Researcher: Our target is the UPF0235 protein GX298_08445 from Planctomycetota: MSKRADKTADTSEVSPVPFARFTVKVVPGSSRTQCCGVHDGMMRIRLAAPPEKGKANKALIAYLAGLLSVKKNAVRILSGQAAPIKQIVVEGLDDATVTACLDRATS

The starting binder is a nanobody, numbered sequentially rather than by an antibody scheme: EVQLVESGGGQVETGGSLRLSCQASGSISSILLTAWFRQRPGKEREFVATIFTVDDRTTYGSSVKGRFTISRDNAKSTVYLQMNSLKPEDTAVYYCYADLLRSRSWGQGTQVTVSS

Predicted starting complex, target first:
Amino acid sequence: MSKRADKTADTSEVSPVPFARFTVKVVPGSSRTQCCGVHDGMMRIRLAAPPEKGKANKALIAYLAGLLSVKKNAVRILSGQAAPIKQIVVEGLDDATVTACLDRATS
Amino acid sequence: EVQLVESGGGQVETGGSLRLSCQASGSISSILLTAWFRQRPGKEREFVATIFTVDDRTTYGSSVKGRFTISRDNAKSTVYLQMNSLKPEDTAVYYCYADLLRSRSWGQGTQVTVSS
Repeated sequence: MSKRADKTADTSEVSPVPFARFTVKVVPGSSRTQCCGVHDGMMRIRLAAPPEKGKANKALIAYLAGLLSVKKNAVRILSGQAAPIKQIVVEGLDDATVTACLDRATS
Repeated sequence: EVQLVESGGGQVETGGSLRLSCQASGSISSILLTAWFRQRPGKEREFVATIFTVDDRTTYGSSVKGRFTISRDNAKSTVYLQMNSLKPEDTAVYYCYADLLRSRSWGQGTQVTVSS
């Protein structure tokens, strides 16, 4: 078990990793890509991309990079490469910044 | 749950090298990234290096970039920190960290002491 018994303490006591991590669920798309809101702790993203392996993931990465104003190589899919539920990391941003950007993008 | 056990700490002279090991056990397939942090005397815990499980991409803190290398051996469920050109300022307790989907895991720490 981790010895982080004071995990409720503010972040000034622990140096966080220099990136944000969040979960997306890719849902069947329409003519445009959009954030559809958080449900069950996941940002639902409707993705306008062909279903072919790799093209959807590349489109998702490009969409998120543009939305968050970071380079494409700062956005990684950590898990779920072949699944609709994916773990995303964004280097150079914190969780609060990403949450705010995703909330603003939600229609 | 994931358990992390560090080893390889000790005392070394300035300019020397050490290799730290972090062996993971338990639900290790759930690990998304592994990192090293350190806590220097009187300072807050600070980021040292990270490696991502999916693609082995690495990131380093500015004070160690070019001197330290993080790497991974999947067959041994072990992440390494190779520390070269060590300085007295690198004296710290070094902690292994793993980030999982909904939880975080820390090791107990291993002391590195760099003498003049």

Where does it sit?

Modeller: It covers strands carrying the target's hydrophobic F19, L78 and V89 and polar R21, R76, Q87 and E91, plus the loop around P18. All structures and outcomes here are computational, judged by a model's assessment of the interface rather than an assay.

Researcher: The first step is T59W in the binder's CDR2, where threonine only grazes the target's E91.

Modeller: It is predicted to be neutral. Tryptophan reaches target P18, F19 and E91, but the extra contact brings no clear gain, so the start remains the working design.

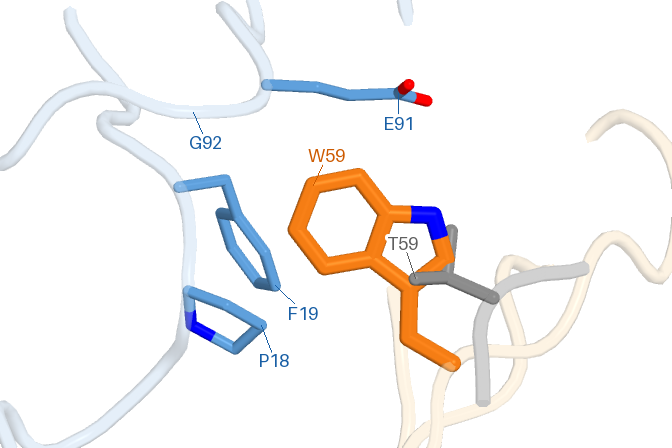
T59W beside target P18, F19 and E91, with the old side chain gray, the new one orange and target residues blue. In every panel, a dashed line is a polar contact in that particular model; the text follows the consensus of the predictions, so the two can differ.

Researcher: What about L32G, D99N, L100N and S105G together? In CDR1, L32 touches target R21, L78 and Q87. In CDR3, D99 forms a salt bridge with R21, L100's backbone hydrogen-bonds to it, and S105 has no steady partner.

Modeller: This is a poorer predicted binder, with no reliable placement, and is dropped. Losing the leucine or the charge pair could matter, but the edits cannot be separated.

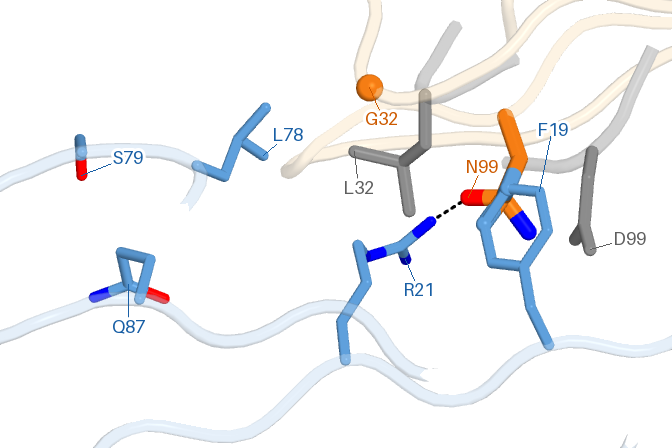
L32G and D99N near target R21, L78 and Q87.

Researcher: And L101I? That CDR3 leucine rests against target Q87, with a backbone hydrogen bond to R21.

Modeller: The modelled interface improves, and I101 enters the working design. Its partners are unchanged, so contacts don't explain the gain. Isoleucine branches close to the backbone and may steady the loop.

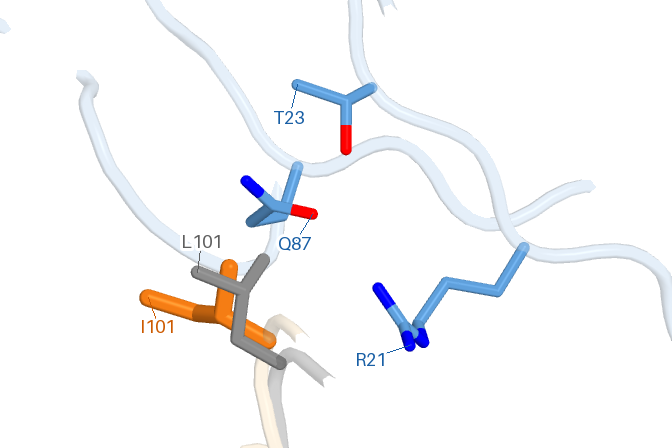
L101I with target R21, T23 and Q87.

Researcher: Next is F52Y in CDR2, where the ring lies against target F19, R76, L78 and V89.

Modeller: The calculation strongly disfavors it and cannot place the binder with confidence, so F52 stays. A hydroxyl needs room and a polar partner, which these particular surroundings may not supply.

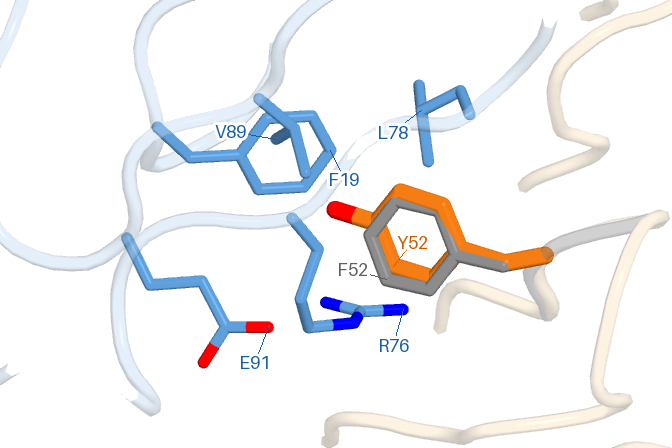
F52Y laid onto the earlier pose, among target F19, R76, L78, V89 and E91.

Researcher: Suppose we combine T50I, Y97V, L100F and R104Y. CDR2's T50 touches target F19. In CDR3, Y97 touches P16, L100 bonds to R21 through its backbone, and R104 touches S15.

Modeller: That variant is much less likely to bind, by the model, and is discarded. Its position is uncertain, and no single edit can be blamed.

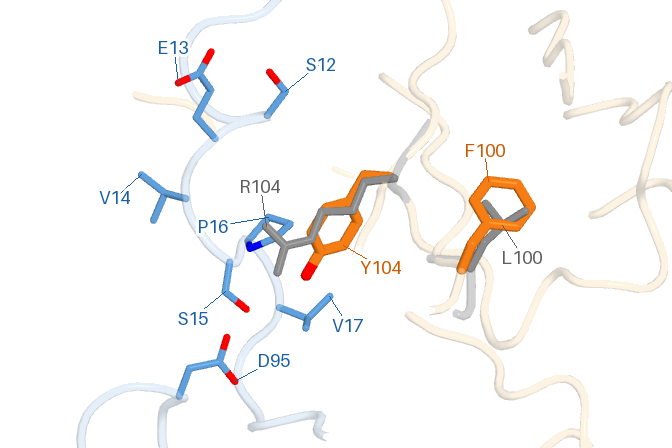
R104Y and L100F laid onto the earlier pose, with target S15, P16 and D95.

Researcher: How about F52D, R57Y, D99E and I101L? F52 covers the target's hydrophobic patch, CDR2's R57 lies against the like-charged R76, D99 pairs with R21, and I101 contacts R21 and Q87.

Modeller: The modelled interface deteriorates sharply, leaving no dependable pose, and none is kept. Burying aspartate against hydrophobic residues is a plausible cost, though the set also undoes the helpful I101.

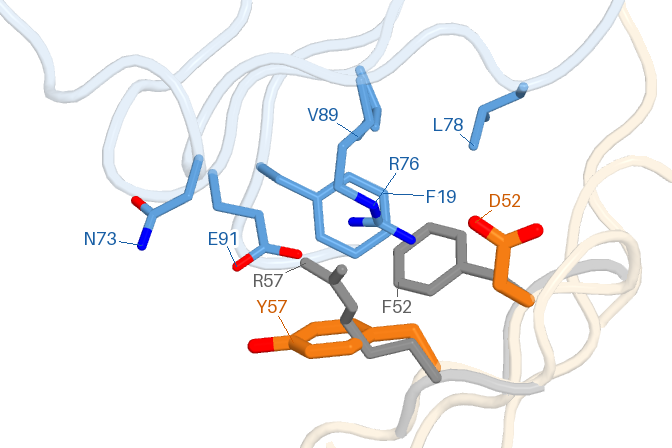
F52D and R57Y laid onto the earlier pose, near target F19, R76, L78 and V89.

Researcher: What does L33I do? This CDR1 leucine touches target F19.

Modeller: The prediction is about level, so L33 stays. Isoleucine adds target L78 and the pose shifts. Binder R45 gains a backbone bond to target S15, and R57 a salt bridge to E91. However, binder F37 and W106 leave P16, and R104 nears the target's positive R21. These changes may cancel.

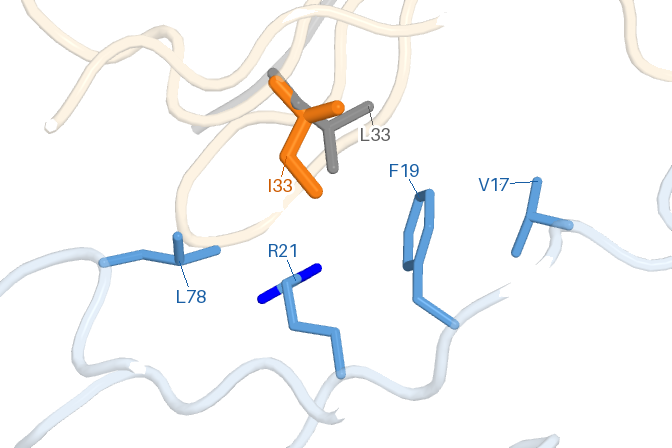
L33I with target F19, R21 and L78.

Researcher: Now L32S, replacing the leucine that meets target R21, L78 and Q87.

Modeller: It is predicted to be strongly deleterious, with no trustworthy pose, and is set aside. Small, polar serine probably cannot fill the space leucine occupies.

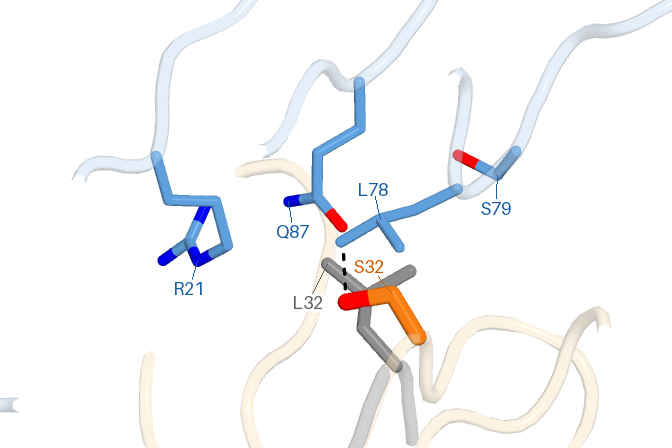
L32S near target R21, L78 and Q87.

Researcher: And T50S, at the threonine touching target F19?

Modeller: This is a much poorer predicted binder, which the model cannot place reliably, so T50 remains. Only a methyl group goes, suggesting that it supports either the F19 contact or the binder's own shape.

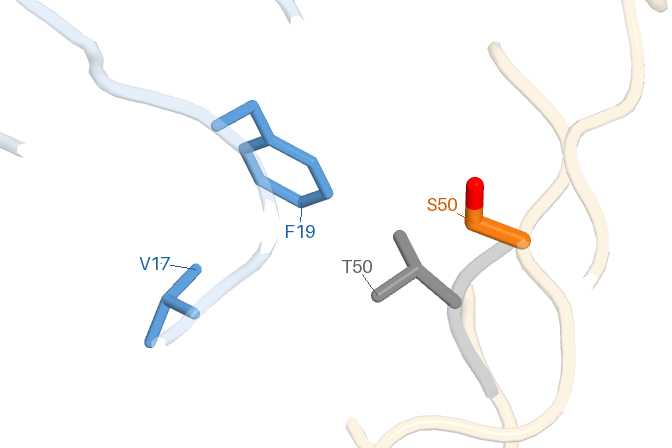
T50S with target V17 and F19.

Researcher: What if the step is L32M, again facing target R21, L78 and Q87?

Modeller: The calculation heavily disfavors it, and leucine stays. Methionine keeps the same partners, so those contacts explain little, though binder R104 moves near the like-charged R21. The site may need leucine's shape as well as its hydrophobicity.

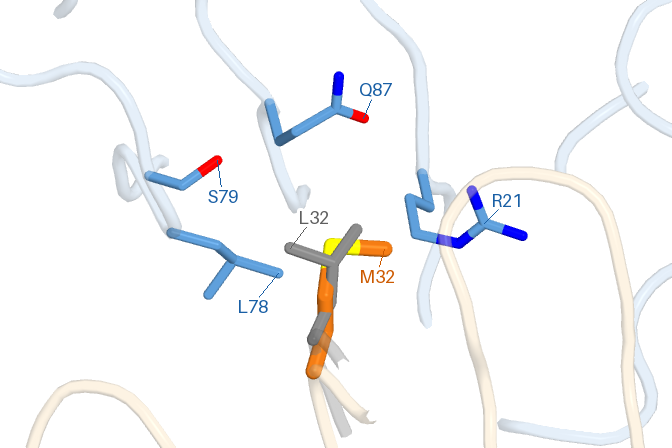
L32M beside target R21, L78 and Q87.

Researcher: Then R104K, where the CDR3 arginine touches target S15.

Modeller: It is predicted to be beneficial and joins the working design. Lysine sits near target R21, hardly an attractive pairing, but the pose shifts. Binder F37 and W106 leave target P16, F37 and R45 reach V14, and R45 forms a backbone bond with S15. Repositioning may help, although similar movement accompanies L33I without a gain.

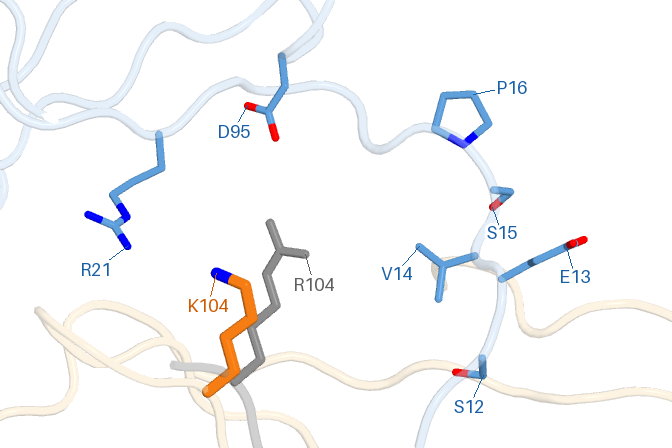
R104K with target S15, R21 and D95.

Researcher: Consider L33I, F52Y, R57Y and L100A together. L33 touches target F19, and F52 touches F19, L78 and V89. R57 bonds to N73's backbone, pairs with E91 and lies against R76. L100 has its backbone bond to R21.

Modeller: This variant is more likely to bind, by the model, and becomes the working design. I33 spans target F19, R21, L78 and V89. Y52 meets R76, L78 and V89 and hydrogen-bonds to E91, Y57 rests on R76, and A100 keeps the backbone bond. Binder Y97 gains target V17, while the V14 and S15 contacts go.

F52Y alone fares badly in an earlier background. Perhaps removing R57 frees E91 for the hydroxyl while easing repulsion with R76, but no edit can be credited individually.

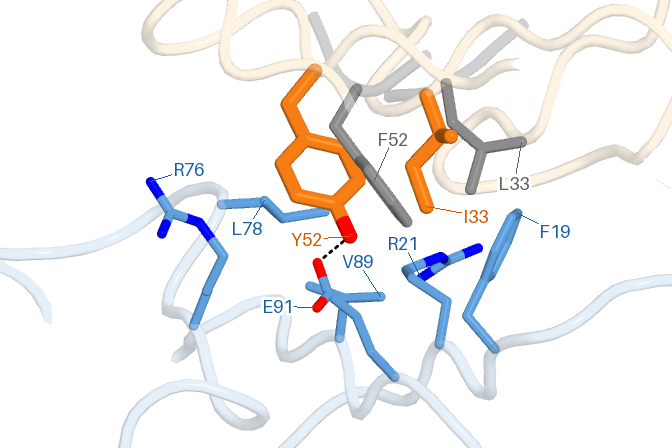
F52Y and L33I among target F19, R21, L78, V89 and E91.

Researcher: What follows from L32V, Y52E, Y57R and D99P? L32 touches target R21, L78 and Q87, Y52 covers the hydrophobic patch and bonds to E91, Y57 meets R76, and D99 pairs with R21.

Modeller: The set is strongly disfavored by the calculation, lacks a credible pose and is dropped. It shortens the leucine, puts an acid near target E91, restores like charges at R76 and removes a salt bridge. Any of these could contribute.

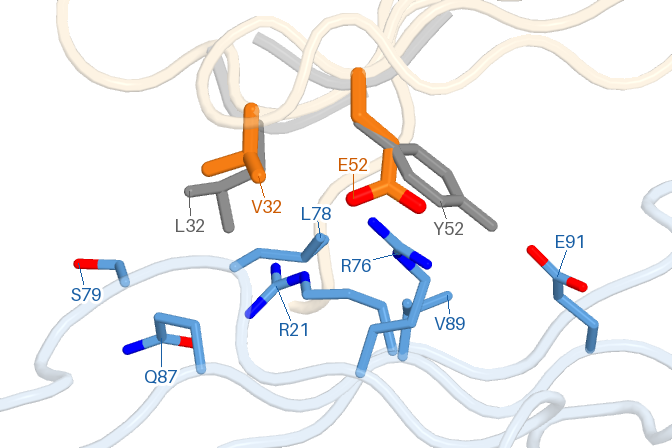
Y52E and L32V laid onto the earlier pose, with target R21, L78, V89 and E91.

Researcher: And L32I alone, at that same contact with target R21, L78 and Q87?

Modeller: The modelled interface deteriorates greatly, so L32 is retained. Isoleucine keeps those partners, but binder I33 loses target V89, Y97 loses V17 and I101 loses Q87. Moving the branch point apparently disturbs the wider fit.

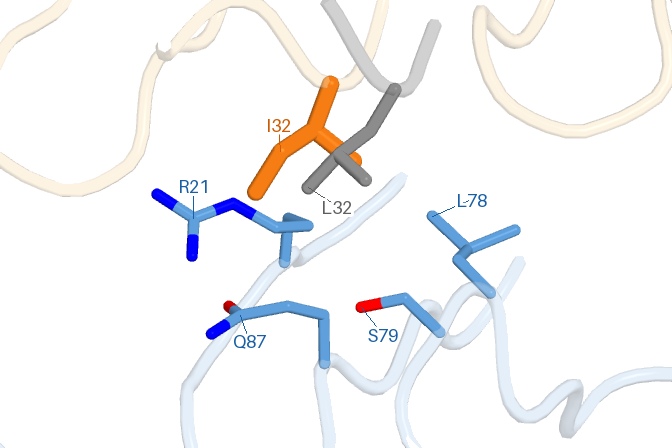
L32I against target R21, L78 and Q87.

Researcher: How does T59W fare in this background? Threonine still only brushes target E91.

Modeller: Here it gives a better predicted binder and is carried forward. Tryptophan again covers target P18, F19 and E91, while binder Y97 loses V17. Its own partners don't explain why it now helps, but the changed neighbours, Y52 and Y57, may seat it better.

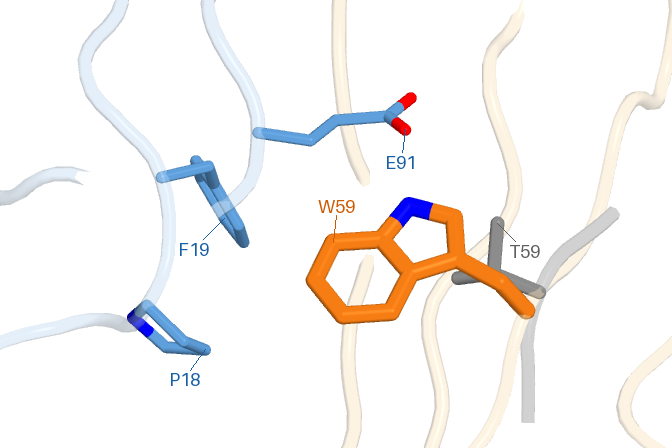
T59W with target P18, F19 and E91.

Researcher: Next, A100V, where alanine's backbone bonds to target R21.

Modeller: It is predicted to be deleterious, so alanine stays. The bond survives, and contacts offer no explanation. Unlike alanine or the original leucine, valine branches beside the backbone, which might strain this part of CDR3.

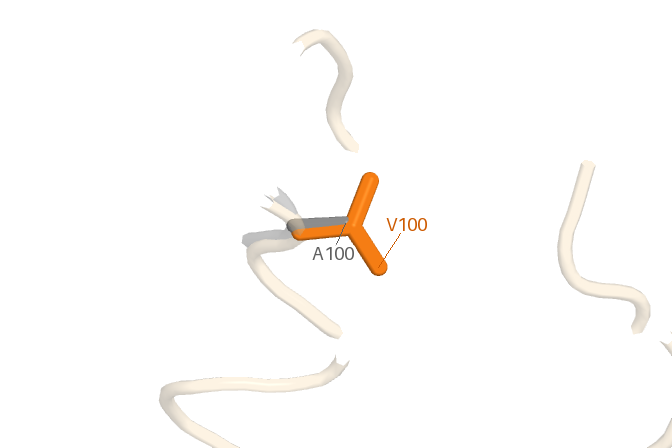
A100V, with no target residue close enough to be drawn.

Researcher: What about I33L, V54I, W59T and I101E? I33 spans target F19, R21, L78 and V89, CDR2's V54 touches L78, W59 covers P18, F19 and E91, and I101 contacts R21 and Q87.

Modeller: The result is a far poorer predicted binder and is not kept. L33 touches only target F19, I54 skims I77, L78 and Q81, and T59 grazes E91. Binder E101 keeps its partners, but F37 loses target P18. Reduced hydrophobic coverage is a likely cause, shared in unknown proportions.

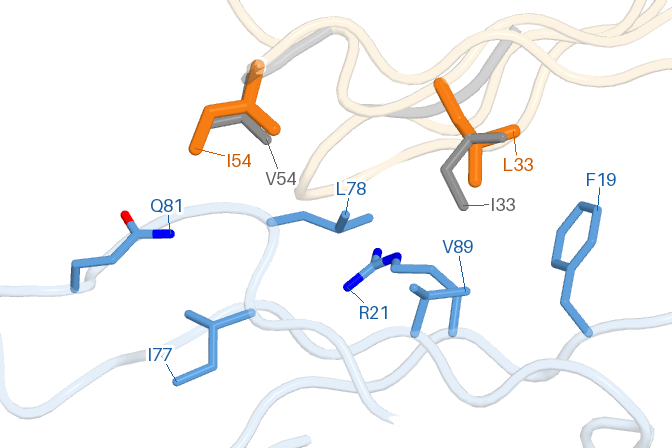
I33L and V54I near target F19, L78, Q81 and V89.

Researcher: Which design is best overall?

Modeller: The one carrying L33I, F52Y, R57Y, T59W, L100A, L101I and R104K, a far better predicted binder than the start, with a confidently modelled interface: EVQLVESGGGQVETGGSLRLSCQASGSISSILITAWFRQRPGKEREFVATIYTVDDYTWYGSSVKGRFTISRDNAKSTVYLQMNSLKPEDTAVYYCYADAIRSKSWGQGTQVTVSS

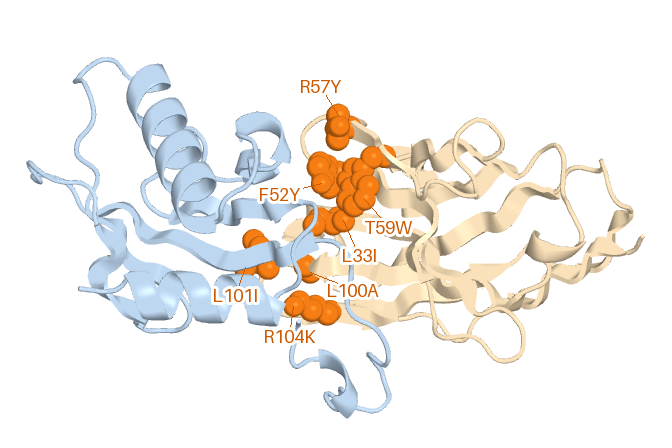
The final complex, target pale blue and binder pale orange, with side chains that differ from the start as orange spheres.

Researcher: So what does this target want?

Modeller: The predictions favor closely fitted hydrophobic cover over its F19, L78 and V89. On the binder, that means leucine at 32, threonine at 50 and valine at 54, with I33, Y52 and Y57 adopted as a group. In that setting Y52 bonds to target E91, and tryptophan at 59 helps, joining framework F37 and F47 around target P18.

Target R21 is met by the binder's D99 salt bridge and the backbones of 100 and 101, where the model prefers alanine to valine and isoleucine to leucine, respectively. Lysine is favored at 104, and in the final model it pairs with target D95.

The predictions argue against serine, methionine or isoleucine at 32, serine at 50, and tyrosine at 52 without its accompanying edits. Acids at 52 and loss of D99 also look risky, though both appear only in combinations.